The target is 8-oxo-dGTP diphosphatase from Octadecabacter, with this sequence: MGTGFHGAKAAVFIGTQLLIYQRDRGVVWPGYWDFPGGGREMGETPRACLRREVFEEFGLDVPDAAITWGRAIPSMIKPTETAWFFIVHLLHGIERSVRFGDEGQCWALMDVRDVMNLPNLVPALRARLRLWLQDAGAETI

The starting design is a 74-residue minibinder: MRLTKEEFLDEARSAFRDMISSGFFADDDGDPATSIRTARLFAEEIIEAAEAFWDAHLASDDDERYRRALDEPD

Predicted starting complex, target first:
Amino acid sequence: MGTGFHGAKAAVFIGTQLLIYQRDRGVVWPGYWDFPGGGREMGETPRACLRREVFEEFGLDVPDAAITWGRAIPSMIKPTETAWFFIVHLLHGIERSVRFGDEGQCWALMDVRDVMNLPNLVPALRARLRLWLQDAGAETI
Amino acid sequence: MRLTKEEFLDEARSAFRDMISSGFFADDDGDPATSIRTARLFAEEIIEAAEAFWDAHLASDDDERYRRALDEPD
Repeated sequence: MGTGFHGAKAAVFIGTQLLIYQRDRGVVWPGYWDFPGGGREMGETPRACLRREVFEEFGLDVPDAAITWGRAIPSMIKPTETAWFFIVHLLHGIERSVRFGDEGQCWALMDVRDVMNLPNLVPALRARLRLWLQDAGAETI
Repeated sequence: MRLTKEEFLDEARSAFRDMISSGFFADDDGDPATSIRTARLFAEEIIEAAEAFWDAHLASDDDERYRRALDEPD
């Protein structure tokens, strides 16, 4: 189950706001807002993949205990493979430690309601946030 | 090697249908964790996103662009 997956992404909360980044031009969904994450590397669990990607992209250490919810879902792009979506909670103030990498144009913190209403959010992410909100009983929509 | 748009969307629909039928939206321990109603609503929204992805990135005649788009992790 957890070893046959395409990649991992997360809604990463810093305090009450989501950490998002704007995709580069010249890739799929150019200039769209996206969540931290990326493709599996050899031997990784989904949690290890997510933790590595967040560290590579933002310089942030994600403790395993900060990953509070996760679901294996079919990949939108390769439906016969699994994608993992996680919710991560980091303490307010950790954003001062961000070291943004070369992938992406910029990053931002944004309330989840505002993220849900972005016209240029990567489309699958809105569905994933809604899945979490409905599944976990959260009332932030 | 290229799917048609309808074949692409049908693969997505089939994968979600199988997952919903099995009770499978597993948590990190591998246990079924998401209700069928919630999984069905998610599937409908993702199929719409998959169609948008097709129209934006897979519809062209450029085979290399097609292949690169399919390698994008989600």

The site centers on a target strand and loop running from Arg71 to Pro79, with nonpolar side chains at Ile73, Pro74, Met76 and Ile77. Around it lie a loop bearing Val28 and Trp29, a helical stretch from Pro123 to Asp135, and the positively charged Arg23 and Arg47. All structures and binding effects here are computed, and none is an experimental result. Each variant is compared with its parent, the best design up to that point.

Q: What happens when the binder takes Phe53 to Tyr, Ala69 to Leu and Asp71 to Asn?

A: The variant is predicted to bind more weakly. Phe53, in the binder's second helix, lies against target Val28, Trp29, Met76 and Ile77, and Tyr loses the contact with Met76. Asn71 reduces a salt bridge with target Lys78 to a hydrogen bond. Leu69 rests more firmly on target Val28, but that apparently cannot offset the losses.

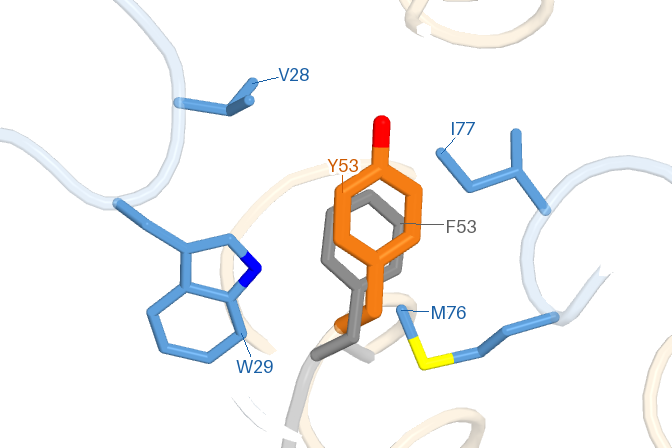
Binder Phe53 to Tyr beside target Val28, Trp29, Met76 and Ile77, with the old side chain gray, the new one orange and the target's residues blue. These views use one predicted model apiece and draw its polar contacts as dashes; the discussion ignores those that don't recur across predictions.

Q: How does the binder fare with Glu45 to Thr, His57 to Ile and Asp71 to Tyr?

A: The calculation strongly disfavors the set and cannot place the binder reliably. In the parent, Glu45 and Asp71 form salt bridges with target Arg130 and Lys78, and His57 hydrogen-bonds to the backbone of target Trp29. The replacements lack the chemistry for those interactions, though their separate costs are unknown.

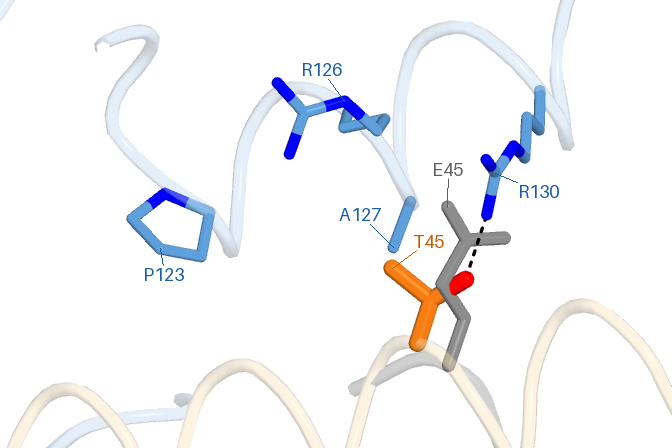
Binder Glu45 to Thr, with target Pro123, Arg126, Ala127 and Arg130.

Q: What follows from Phe42 to Tyr and Ile46 to Ala in the binder's second helix?

A: The pair is predicted to be neutral, so the parent stays. Tyr42 fills the same patch as Phe, formed by target Ile73, Ala127, Arg128 and Leu131. The small Ala46 still touches target Met76 but no longer reaches Ala124 or Ala127. New contacts elsewhere, with target Arg71 and Pro79, may compensate.

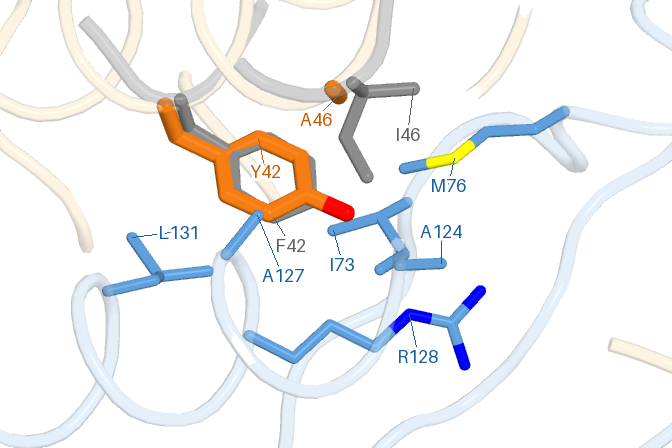
Binder Phe42 to Tyr and Ile46 to Ala, with target Ile73, Met76, Ala124, Ala127, Arg128 and Leu131.

Q: What is the effect of binder Leu70 to Glu alone?

A: It is predicted to be highly deleterious, leaving no trustworthy model of the complex. Leu70, in the third helix, makes a nonpolar contact with target Ile77. A carboxylate is probably a poor partner for that side chain, even with target Lys78 nearby, although this contact alone may not explain so large an effect.

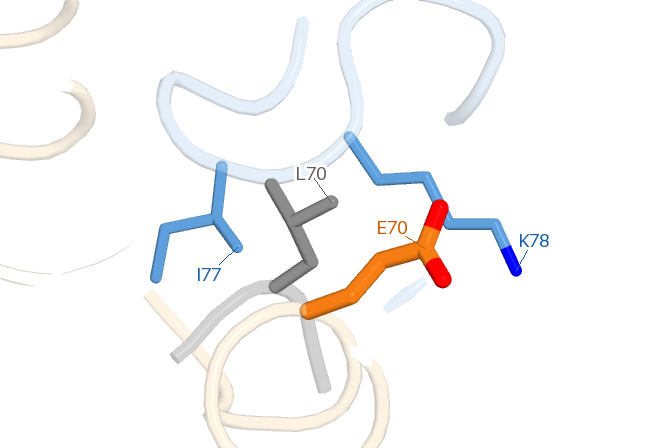
Binder Leu70 to Glu, with target Ile77 and Lys78.

Q: Where do Phe24 to Leu, Ala49 to Pro and Glu72 to Arg leave the binder?

A: It comes out far behind in the prediction, with its placement uncertain. Glu72, in the binder's tail, forms a salt bridge with target Arg23, so Arg would bring like charges together. Pro could distort the second helix where Ala49 meets target Pro123. Phe24 has no persistent target contact in the parent, making its part harder to judge.

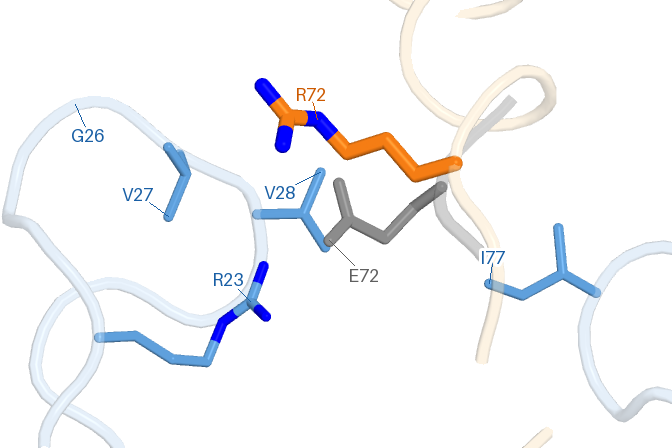
Binder Glu72 to Arg, with target Arg23, Val27, Val28 and Ile77.

Q: What if the binder combines Asp27 to Glu with Phe42 to Tyr?

A: Predicted binding is essentially unchanged, and the parent is kept. The loop residue Asp27 only grazes target Gly70, Arg71 and Trp84, so little is lost when Glu drifts out of contact. Tyr42 again preserves the contacts of Phe, suggesting that this patch accepts either ring.

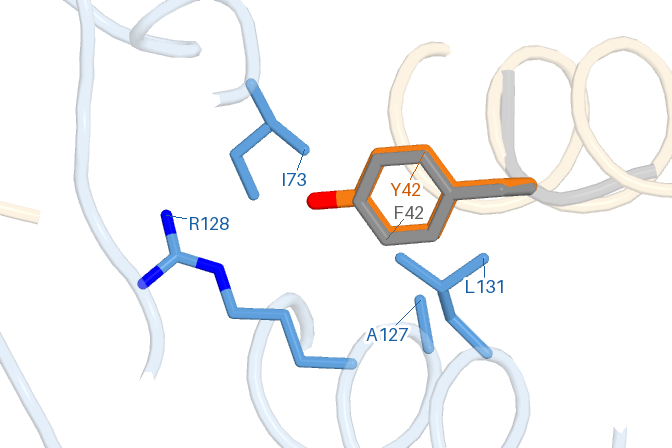
Binder Phe42 to Tyr, with target Ile73, Ala127, Arg128 and Leu131.

Q: How does the single binder change Glu72 to Asp perform?

A: The variant is predicted to bind more tightly and becomes the parent. Asp keeps the salt bridge with target Arg23 and the contact with Val28. A backbone hydrogen bond to target His6 disappears, as does the contact of binder Ala56 with target Trp29. The contacts thus do not explain the gain, though a shorter acid might give up less flexibility on pairing with Arg23.

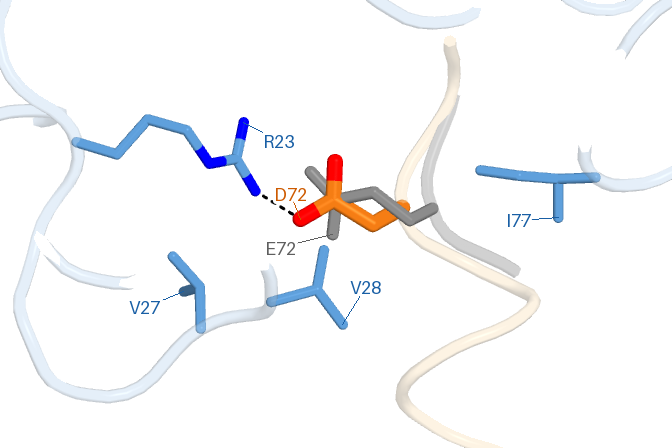
Binder Glu72 to Asp, with target Arg23, Val27, Val28 and Ile77.

Q: What comes of Ala15 to Pro, Phe25 to Ala and Ala49 to Gly in the binder?

A: The modelled interface deteriorates sharply, and no dependable binding arrangement emerges. Ala15 sits in the first helix against target Pro74 and Pro79, and Ala49 in the second against Pro123. Pro and Gly both tend to destabilize helices. Ala25 also removes the ring that covers target Ile73, Pro74 and Leu131, so both folding and packing may suffer.

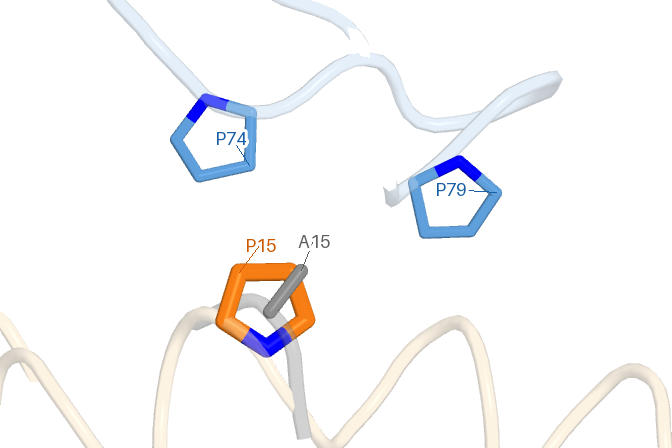
Binder Ala15 to Pro, with target Pro74 and Pro79.

Q: What does the calculation make of binder Phe16 to Met, Ile46 to Leu and Phe53 to Ala?

A: It disfavors them. Met16 still meets target Pro74, but Leu46 shifts to Pro74 from target Met76, Ala124 and Ala127. Ala53 retains only Met76, giving up target Val28, Trp29 and Ile77. The backbone hydrogen bond from binder Ala26 to target Ala72 also goes. Poorer nonpolar coverage by the second helix is a plausible cause.

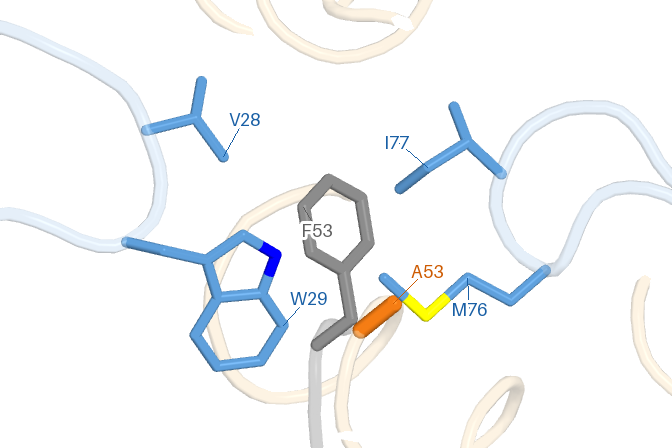
Binder Phe53 to Ala, with target Val28, Trp29, Met76 and Ile77.

Q: What results from binder Phe25 to Met, Leu70 to Asp and Asp72 to Tyr?

A: Weaker binding is predicted. Met25 loses target Pro74, and Asp70 only brushes target Ile77 and Lys78. Tyr72 hydrogen-bonds to target His6, Lys9 and Asp34 and spreads over Arg23, Val28, Trp29 and Ile77, but cannot form the Arg23 salt bridge. Its wider reach does not rescue the set. The binder can still be placed here, so an acid at position 70 does not always abolish the modelled complex.

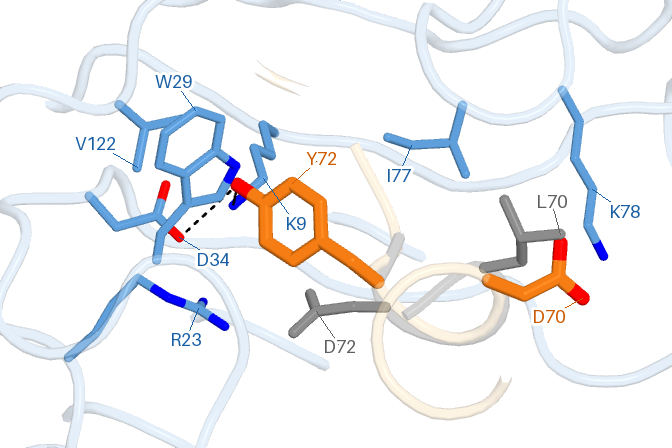
Binder Asp72 to Tyr and Leu70 to Asp, with target Lys9, Arg23, Trp29, Asp34, Ile77 and Lys78.

Q: How do binder Ala33 to Val and Asp72 to Asn compare with the parent?

A: They come out behind in the prediction. Val33, in a loop, leans on target Arg71 just as Ala does. Asn72 keeps target Val28 and regains the backbone bond to His6, but loses the Arg23 salt bridge. Since Asn is close to Asp in shape, the missing charge is the likeliest cause, though Val33 may contribute.

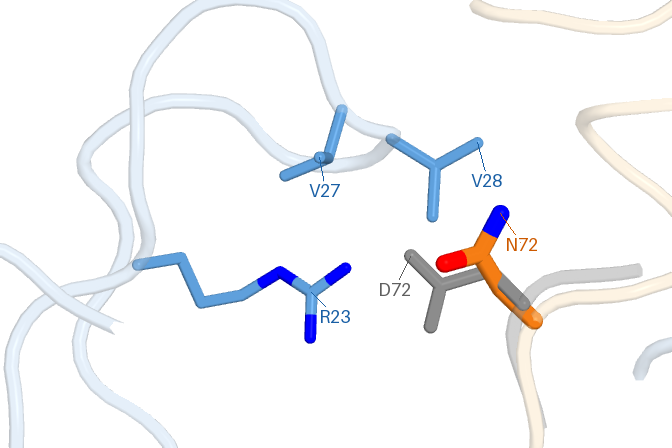
Binder Asp72 to Asn, with target Arg23, Val27 and Val28.

Q: What do Ala12 to Gly, Ala49 to Leu and Asp71 to Ala do in the binder?

A: The variant is predicted to bind much more weakly. The changed positions show little difference: Gly12 stays at the edge of target Pro79, Leu49 still meets target Pro123, and Ala71 trades a faint contact with target Lys78 for one with His6. Elsewhere, binder Phe25, Ile46 and His57 lose target Ile73, Ala127 and Trp29, respectively. The bulkier Leu may be nudging the second helix out of place.

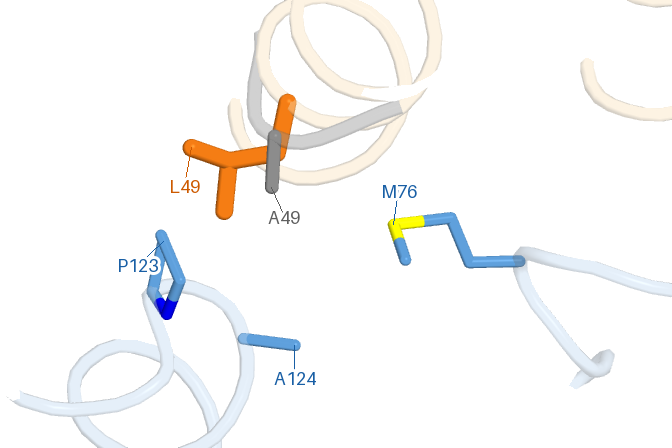
Binder Ala49 to Leu, with target Met76, Pro123 and Ala124.

Q: What is the outcome of binder Phe16 to Ile, Met19 to Phe and Tyr66 to Arg?

A: The combination is predicted to be deleterious. In the first helix, Ile16 keeps target Pro74 and Phe19 adds Ile73, while position 66 stays clear of the target. However, binder Phe25 loses target Ile73, Ala26 its backbone bond to target Ala72, and Asp28 its salt bridge with target Arg47. The new ring may displace this loop.

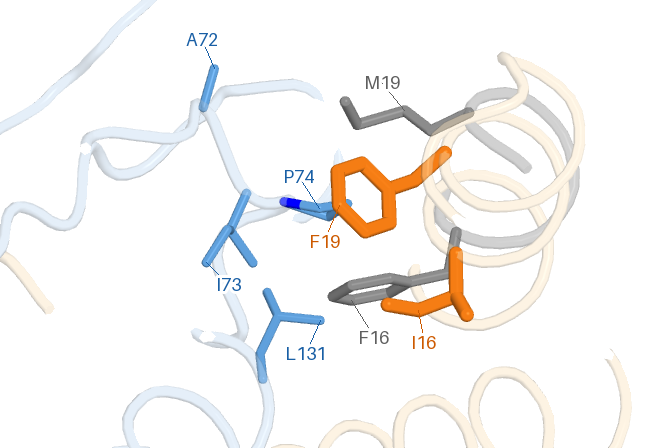
Binder Met19 to Phe and Phe16 to Ile, with target Ala72, Ile73, Pro74 and Leu131.

Q: What happens with binder Asp28 to Glu and Ala50 to Arg?

A: The modelled interface improves, and both changes pass into the parent. The longer Glu28 keeps the salt bridge with target Arg47 and also lies against target Trp84 and Phe86. Where Ala50 only touches target Met76, Arg extends to Pro79 and hydrogen-bonds to the backbone of Met76 and Ile77. Each appears to add contacts while preserving its old role, so the credit cannot be divided.

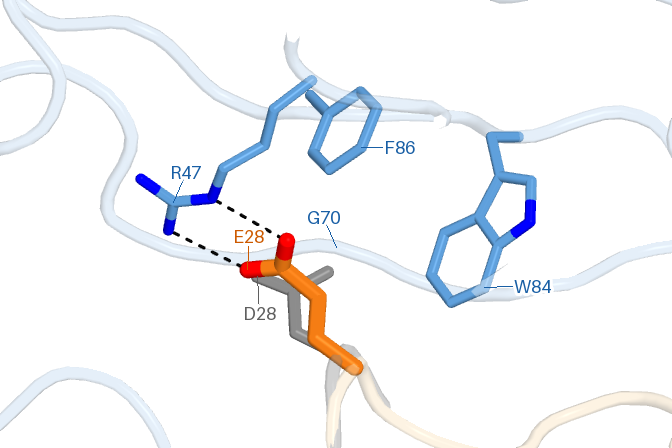
Binder Asp28 to Glu, with target Arg47, Gly70, Trp84 and Phe86.

Q: How does the binder respond to Ala12 to Ser, Thr38 to Val and Asp74 to Leu?

A: It falls far behind in the prediction. Asp74, the binder's last residue, hydrogen-bonds to target Ser75 and the backbone of Met76 and Ile77, and forms a salt bridge with Arg128. Leu exchanges this network for nonpolar contacts with target Val28, Trp29, Met76 and Ile77, which is probably the main cost. Ser12 and Val38 also loosen contacts with target Pro79 and Gln134, and the binder's loop loses its backbone bond to target Ala72.

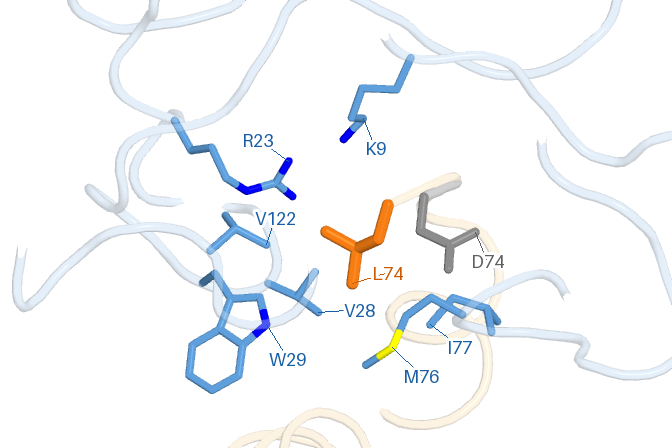
Binder Asp74 to Leu, with target Arg23, Val28, Trp29, Met76 and Ile77.

Q: What follows from binder Ala26 to Arg, Glu45 to Asp and Trp54 to Tyr?

A: The set is predicted to be beneficial and is carried forward. Arg26 keeps the backbone hydrogen bond with target Ala72, Asp45 keeps target Ala127 and the Arg130 salt bridge, and position 54 has no lasting target contact before or after. These unchanged contacts leave the gain unexplained.

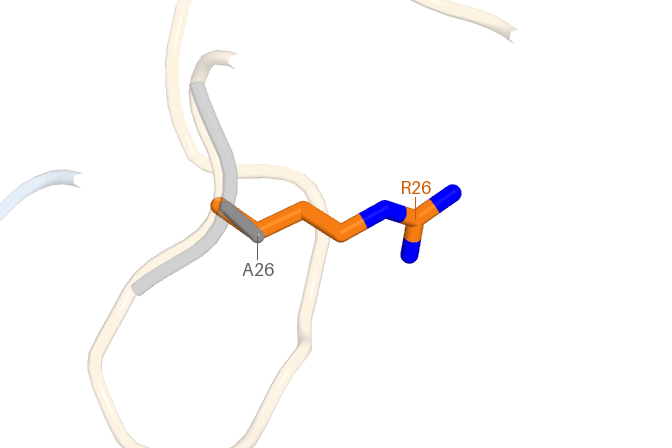
Binder Ala26 to Arg, with no target residue close enough to be drawn.

That variant is the best overall. It carries Ala26 to Arg, Asp28 to Glu, Glu45 to Asp, Ala50 to Arg, Trp54 to Tyr and Glu72 to Asp. Its interface is modelled with confidence, and it is predicted to bind far more tightly than the starting design.

The final sequence is: MRLTKEEFLDEARSAFRDMISSGFFRDEDGDPATSIRTARLFAEDIIEAREAFYDAHLASDDDERYRRALDDPD

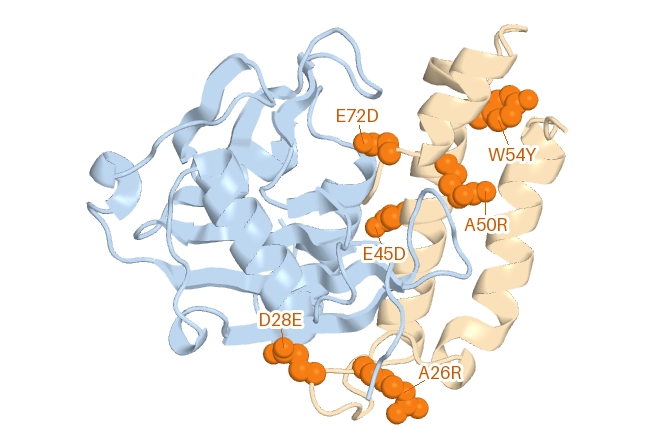
The final complex, with the target pale blue, the binder pale orange and the side chains that differ from the start as orange spheres.

On this target, the predictions favor a nonpolar center ringed by acids. Binder Phe16, Phe25 and Phe42 cover the surface around target Ile73 and Pro74, with Tyr tolerated at 42, while binder Phe53 and His57 meet target Val28 and Trp29. Acids at binder positions 28, 45, 72 and 74 pair with target Arg47, Arg130, Arg23 and Arg128, respectively, and the preference for Asp over Glu at 72 is the only gain traced to a single change. Binder Arg50 and the backbone at 26 add hydrogen bonds to the target's main chain.

The calculations argue against an acid in place of binder Leu70. Less directly, because the changes came in groups, they also argue against removing the charge at 72 or 74, shrinking the rings at 25 or 53, putting Pro or Gly in the contacting helices, and replacing the small Ala49 that faces target Pro123.